Engineer: The starting design is a 91-residue minibinder against an HTH arsR-type domain-containing protein from the Patescibacteria group.

Target: MDEKELEKILKAFSNRRRILMLKILKKRNKISMGNMASQIKLSFRSTSKHFSILYTVGIVDREQHGLTMYYSLSSKPSSIISQILSII

Starting design: MKKKEDKKDKKEDLEEAVKIIKKVVKRLKNIDKKAYEKFSPKEKKQVESLLKIFKDIKKLSKKRLVKLFLENIELYYIFGILAEIAYKIIN

Computed backbone of the complex, before any changes:
Amino acid sequence: MDEKELEKILKAFSNRRRILMLKILKKRNKISMGNMASQIKLSFRSTSKHFSILYTVGIVDREQHGLTMYYSLSSKPSSIISQILSII
Amino acid sequence: MKKKEDKKDKKEDLEEAVKIIKKVVKRLKNIDKKAYEKFSPKEKKQVESLLKIFKDIKKLSKKRLVKLFLENIELYYIFGILAEIAYKIIN
């Protein structure tokens, strides 16, 4: 893993809302966009932006079921991602 | 004026965060063997994970780390979280 990728991963974890989202995902395994937005009390747009950041670096996976997008922790996280997730 | 003051405050916050992280990593590496044996399996795993995380972060050069923190003040948030978790384990 190169330094640029490590930097992107660290930046993705460096947000209060994204850490809260990840703590929720650790408990629930999977959550819809709407349910996450409700729990963290942010707009759908803001929540989607946070998920996009997490998805881009491989911290979360997403699945579409009908019209609903669901997010979960990555099934194949990099070592640094796995280690950070295990202790937050 | 405000721009200059914010930059100085940001640099000082960053230096303090790095200092705390270094102190915590040193303590993690030097945990007394008797004390470590009394840790729960969860605590032992947390120590191992923290050391792996900091080992990966240290692969970045010192200049790169300083640049990262200066350009991304929010990075001390995740490091603060990691340091807090480590501190709870040690104490």

How does it sit?

Analyst: Every structure and outcome here is a computed prediction, with no measurement behind it. The binder's helix 3 lies along target I80, Q83, I84, S86 and I87. Helix 4 and its flanking loops meet target E3, L6, E7 and K11, while helix 5 covers the stretch from target L10 to I19 and also reaches I87.

Engineer: The first step is the mutation L14G, in helix 1, where leucine has no steady target contact. What happens?

Analyst: It ranks better and becomes the template. Glycine makes no steady contact either, so any effect is probably indirect. Binder E74 gains packing on target K11, while binder I53, I57 and Y77 lose target I80, L10 and I19, respectively. These changes don't explain the gain.

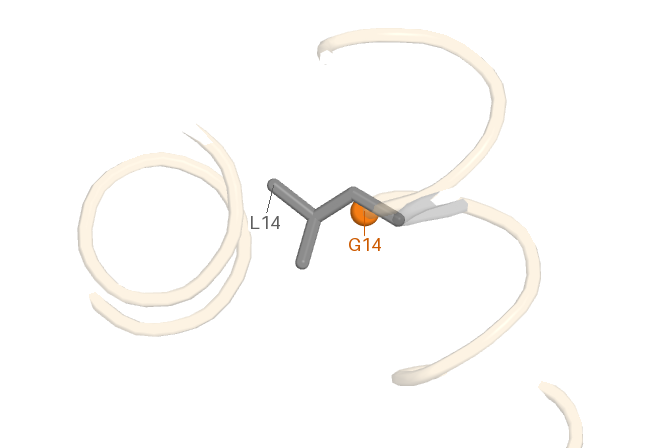
L14G, with no target residue near enough to draw; close-ups show the old side chain gray, the new one orange and target residues blue. These views use one predicted model apiece and draw its polar contacts as dashes; the text counts only contacts that most of the models share.

Engineer: What about I81G? That helix 5 isoleucine packs on target I19 in the starting design.

Analyst: Predicted binding is greatly reduced. Glycine only grazes target I87, and the binder shifts, pulling its L50 off that residue. Losing a hydrophobic side chain probably removes a support, and glycine may also loosen the helix.

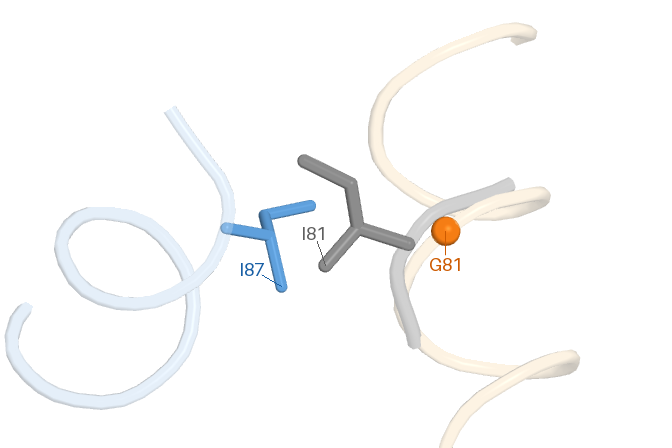
I81G with target I87.

Engineer: Also in helix 5, Y77 rests against target S14, N15 and R16. How does Y77E fare?

Analyst: It ranks worse. Glutamate forms a salt bridge with target R16 but gives up S14 and N15. The charge pair apparently cannot replace the ring's broad coverage.

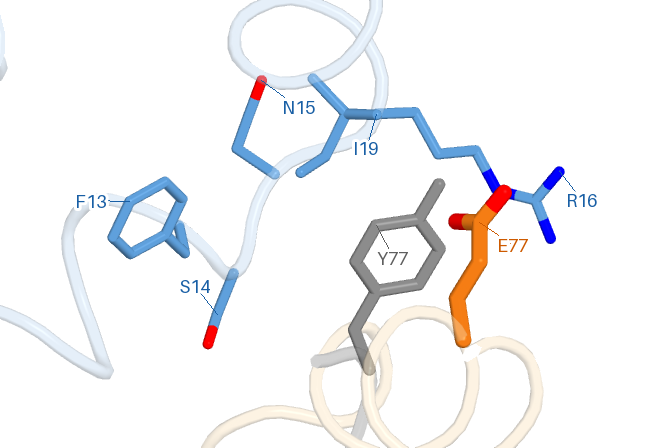
Y77E among target S14, N15, R16 and I19.

Engineer: In helix 3, L50 packs on target I87. What does L50N do?

Analyst: It is predicted to be very harmful, and the binder has no reliable placement. A polar amide is probably a poor partner for that nonpolar isoleucine.

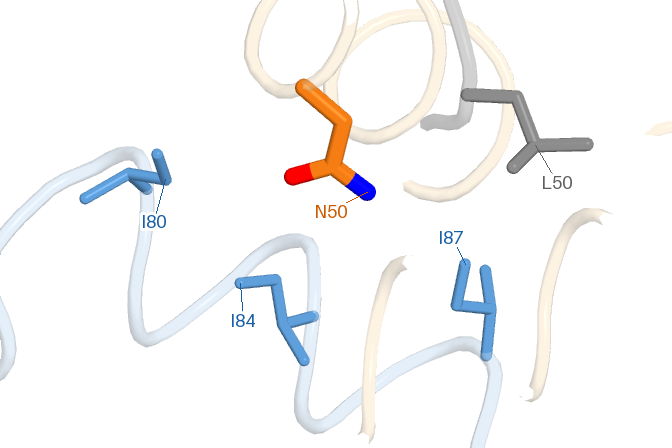
L50N, overlaid on the earlier pose, with target I80, I84 and I87.

Engineer: E74, in helix 5, packs on target K11 and S14, with a backbone hydrogen bond to S14. And E74D?

Analyst: That is expected to be a weaker binder. Aspartate touches target S14 and N15, without the K11 contact or the hydrogen bond. It keeps the charge but is one carbon shorter, so reach seems to matter.

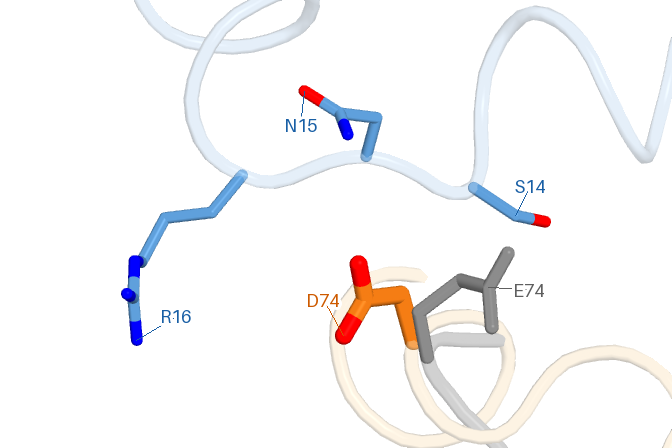
E74D beside target S14, N15 and R16.

Engineer: The loop residue N72 packs on target E7 and K11 and hydrogen bonds to both. Does N72S change anything?

Analyst: Predicted binding is reduced. Serine loses those bonds and only brushes target K11, likely because it is too short to fill the space.

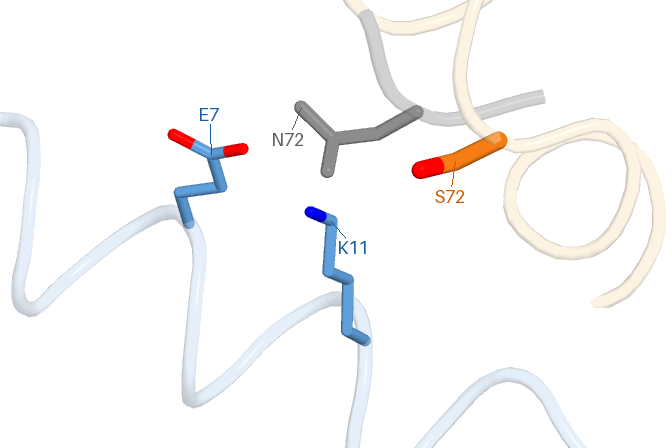
N72S with target E7 and K11.

Engineer: In the template, helix 3's I57 makes only faint contact with target L6. What comes of I57M?

Analyst: It ranks far worse. Methionine lightly touches target L6 and L10, and binder F79 loses its packing on L10. Such small changes hardly explain the drop, though the branched isoleucine may help organize the binder's own packing.

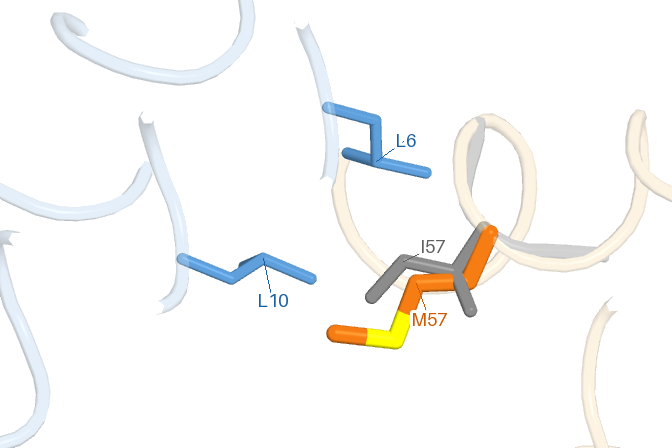
I57M near target L6 and L10.

Engineer: S49, in the same helix, packs on target Q83 and hydrogen bonds to Q83 and S86. How about S49T?

Analyst: Predicted binding is essentially unchanged, and the template keeps serine. Threonine packs on target Q83 and I87 without either hydrogen bond. Those bonds may be dispensable, or the added packing may offset them.

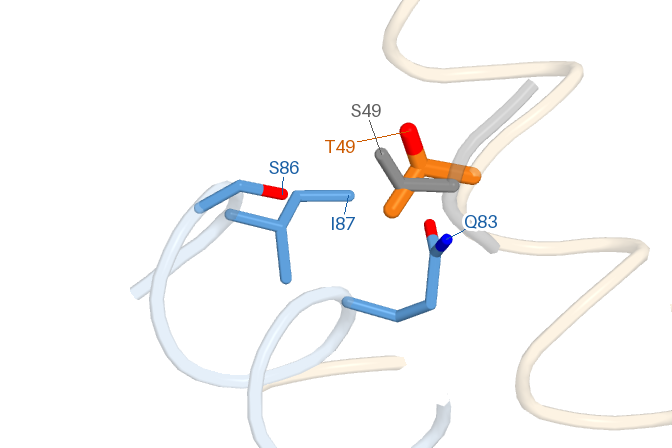
S49T with target Q83, S86 and I87.

Engineer: Back at E74, which lies against target K11 and S14, what does E74A give?

Analyst: A much weaker binder is expected, with no dependable pose. Alanine suits helices, so the likelier problem is losing both reach and negative charge beside the target's lysine.

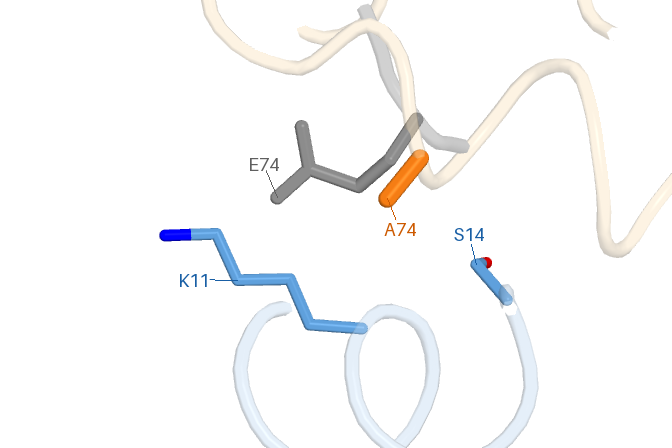
E74A with target K11 and S14.

Engineer: And S49D, replacing the serine that bonds to target Q83 and S86?

Analyst: Predicted binding falls sharply. Aspartate still hydrogen bonds to target S86 and packs on I87, but loses Q83. Since threonine is tolerated, the trouble may be a charge pressed against a hydrophobic residue.

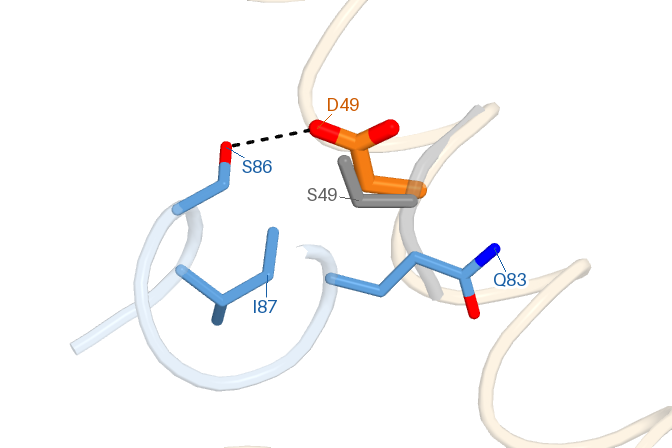
S49D beside target Q83, S86 and I87.

Engineer: E74F puts a ring where glutamate meets target K11 and S14. How does it rank?

Analyst: Far worse, and the complex cannot be placed with confidence. Bulk apparently cannot stand in for a flexible acid at this polar spot. That fits aspartate, which retains the charge, being the least damaging replacement.

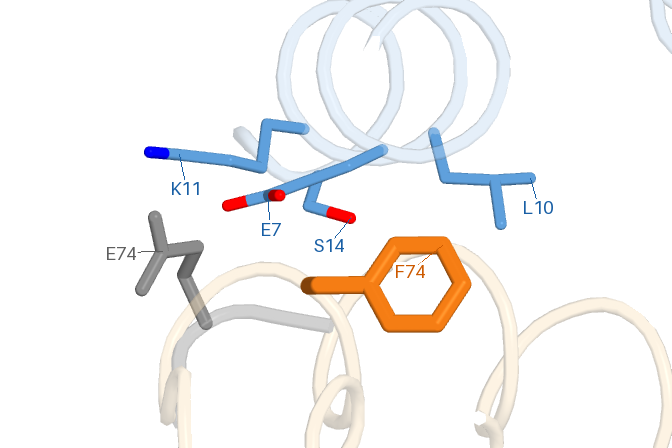
E74F, overlaid on the earlier pose, with target E7, L10, K11 and S14.

Engineer: I78, in helix 5, packs on target F13 and S14. What is the outcome of I78V?

Analyst: It is predicted to be very harmful. Valine scarcely reaches either residue, and binder N72 loses its hydrogen bonds to target E7 and K11. The smaller side chain probably leaves a hydrophobic space underfilled.

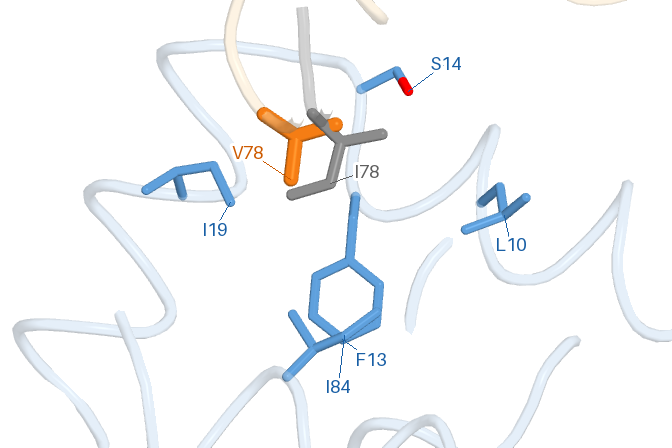
I78V among target L10, F13, S14 and I84.

Engineer: And I78M, at that same contact with target F13 and S14?

Analyst: It ranks worse, though less severely than valine. Methionine holds target F13 but loses S14. Its length may restore some packing, while its slim, flexible shape fills the space poorly.

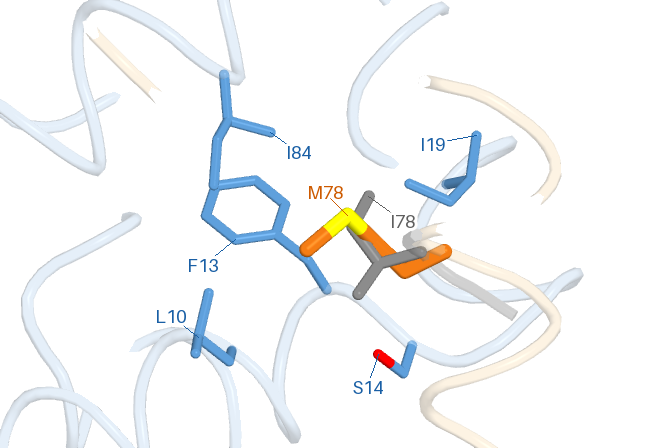
I78M among target L10, F13, S14 and I84.

Engineer: In helix 4, L68 lies against target E7. What follows from L68N?

Analyst: Predicted binding is much reduced. Asparagine hardly meets target E7, and binder S49 and N72 lose hydrogen bonds to target S86 and K11, respectively. Leucine probably covers the carbon stem of the target's glutamate and steadies the wider interface.

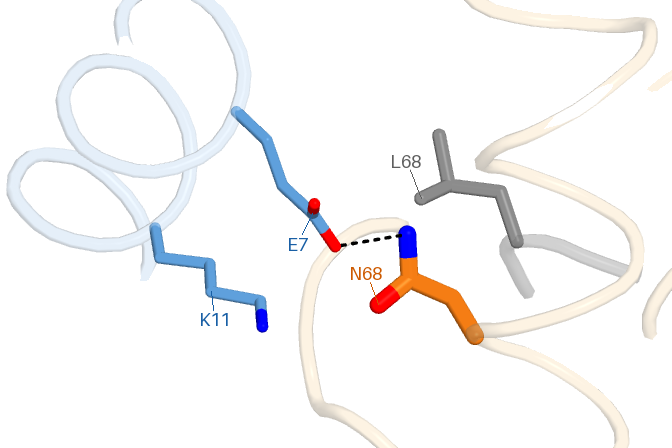
L68N with target E7 and K11.

Engineer: L82, in helix 5, packs on target I87. How does L82Y do?

Analyst: It is expected to be a far weaker binder, and no trustworthy pose emerges. Tyrosine may be too bulky here, or its hydroxyl may lack a partner, but without a pose that is conjecture.

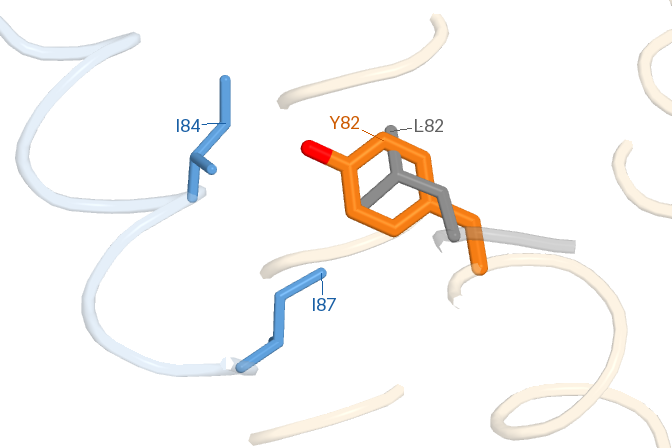
L82Y near target I84 and I87.

Engineer: In the template, helix 4's R64 forms a salt bridge with target E3. What about R64E?

Analyst: That ranks far worse. The new glutamate sits close to target E3, so attraction likely turns into repulsion, with the acidic target E7 also nearby.

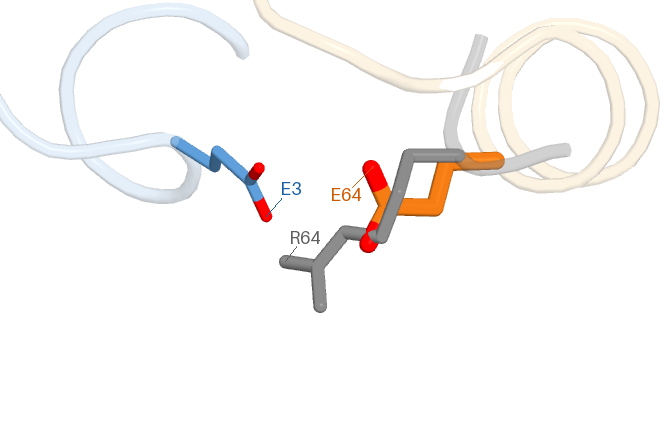
R64E beside target E3.

Engineer: I78F is another mutation of the isoleucine against target F13 and S14. What is predicted?

Analyst: Predicted binding is greatly improved, and this becomes the template. Phenylalanine keeps both contacts and reaches target I84. Binder D56, I57 and L60 gain packing on target I80, L10 and E7, respectively, although binder N72 loses its hydrogen bonds and E74 loses target K11. The broad, rigid ring seems to fill a hydrophobic space that the aliphatic side chains cannot.

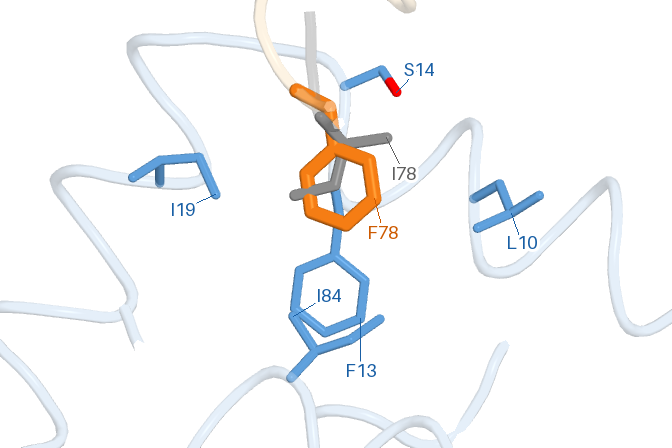
I78F among target L10, F13, S14 and I84.

Engineer: Binder N72 now just packs on target K11. What does N72S do on this template?

Analyst: It ranks worse here too. Serine has no lasting target contact, and binder R64 loses its salt bridge to target E3. Asparagine's value therefore seems to extend beyond hydrogen bonding, perhaps to packing or holding the loop's shape.

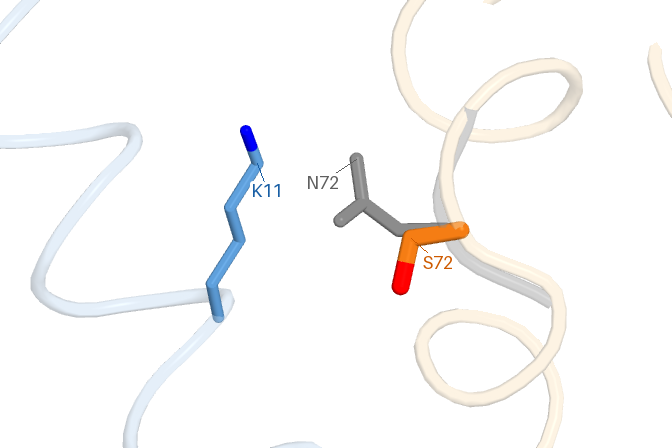
N72S with target K11.

Engineer: K52, in helix 3, packs on target Q83. And K52M?

Analyst: It is predicted to be harmless but brings no clear gain, so lysine stays. Methionine packs on the same glutamine, suggesting that this contact depends on side-chain length more than charge.

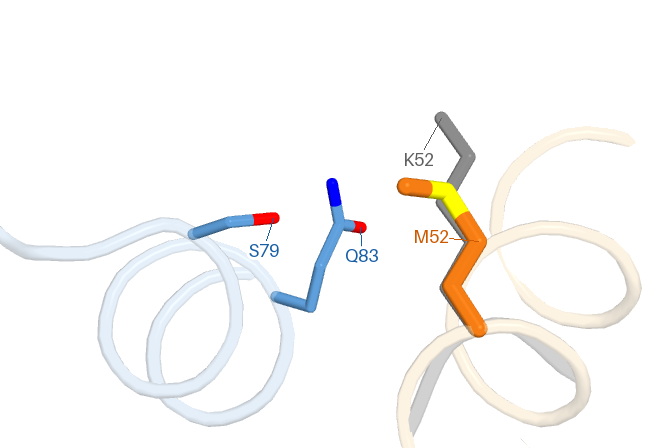
K52M with target S79 and Q83.

Engineer: Which design comes out best overall?

Analyst: The one carrying L14G and I78F. It ranks far better than the start and has a confidently predicted interface.

Final design: MKKKEDKKDKKEDGEEAVKIIKKVVKRLKNIDKKAYEKFSPKEKKQVESLLKIFKDIKKLSKKRLVKLFLENIELYYFFGILAEIAYKIIN

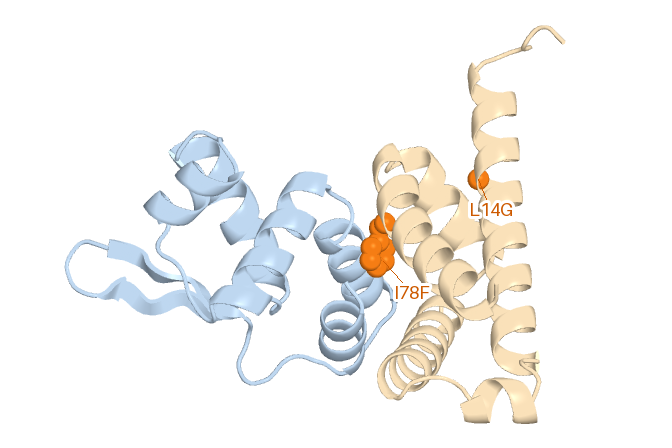
The final complex, with the target pale blue, the binder pale orange and the changed side chains as orange spheres.

Engineer: So what does this target want from a binder?

Analyst: The predictions favor a well-filled hydrophobic center, with phenylalanine at binder position 78 against target F13, S14 and I84. Around it, they favor binder L50 against target I87, I57 by target L10, I81 by target I19 and L68 along target E7. Leucine is also preferred to tyrosine at binder position 82, although it has no steady target contact in the final design.

At the polar edges, they favor positive R64 facing target E3 and E7, N72 against target K11, the long acidic E74 by target S14 and N15, and aromatic Y77 across target N15, R16 and I19. Binder position 49 accepts serine or threonine, and 52 accepts lysine or methionine. Glycine at binder position 14 is favored for reasons the contacts don't reveal.

They argue against shrinking the hydrophobic side chains or making them polar, methionine at binder positions 57 and 78, rings at 74 and 82, shorter residues at 72 and 74, and acids at 49, 64 and 77.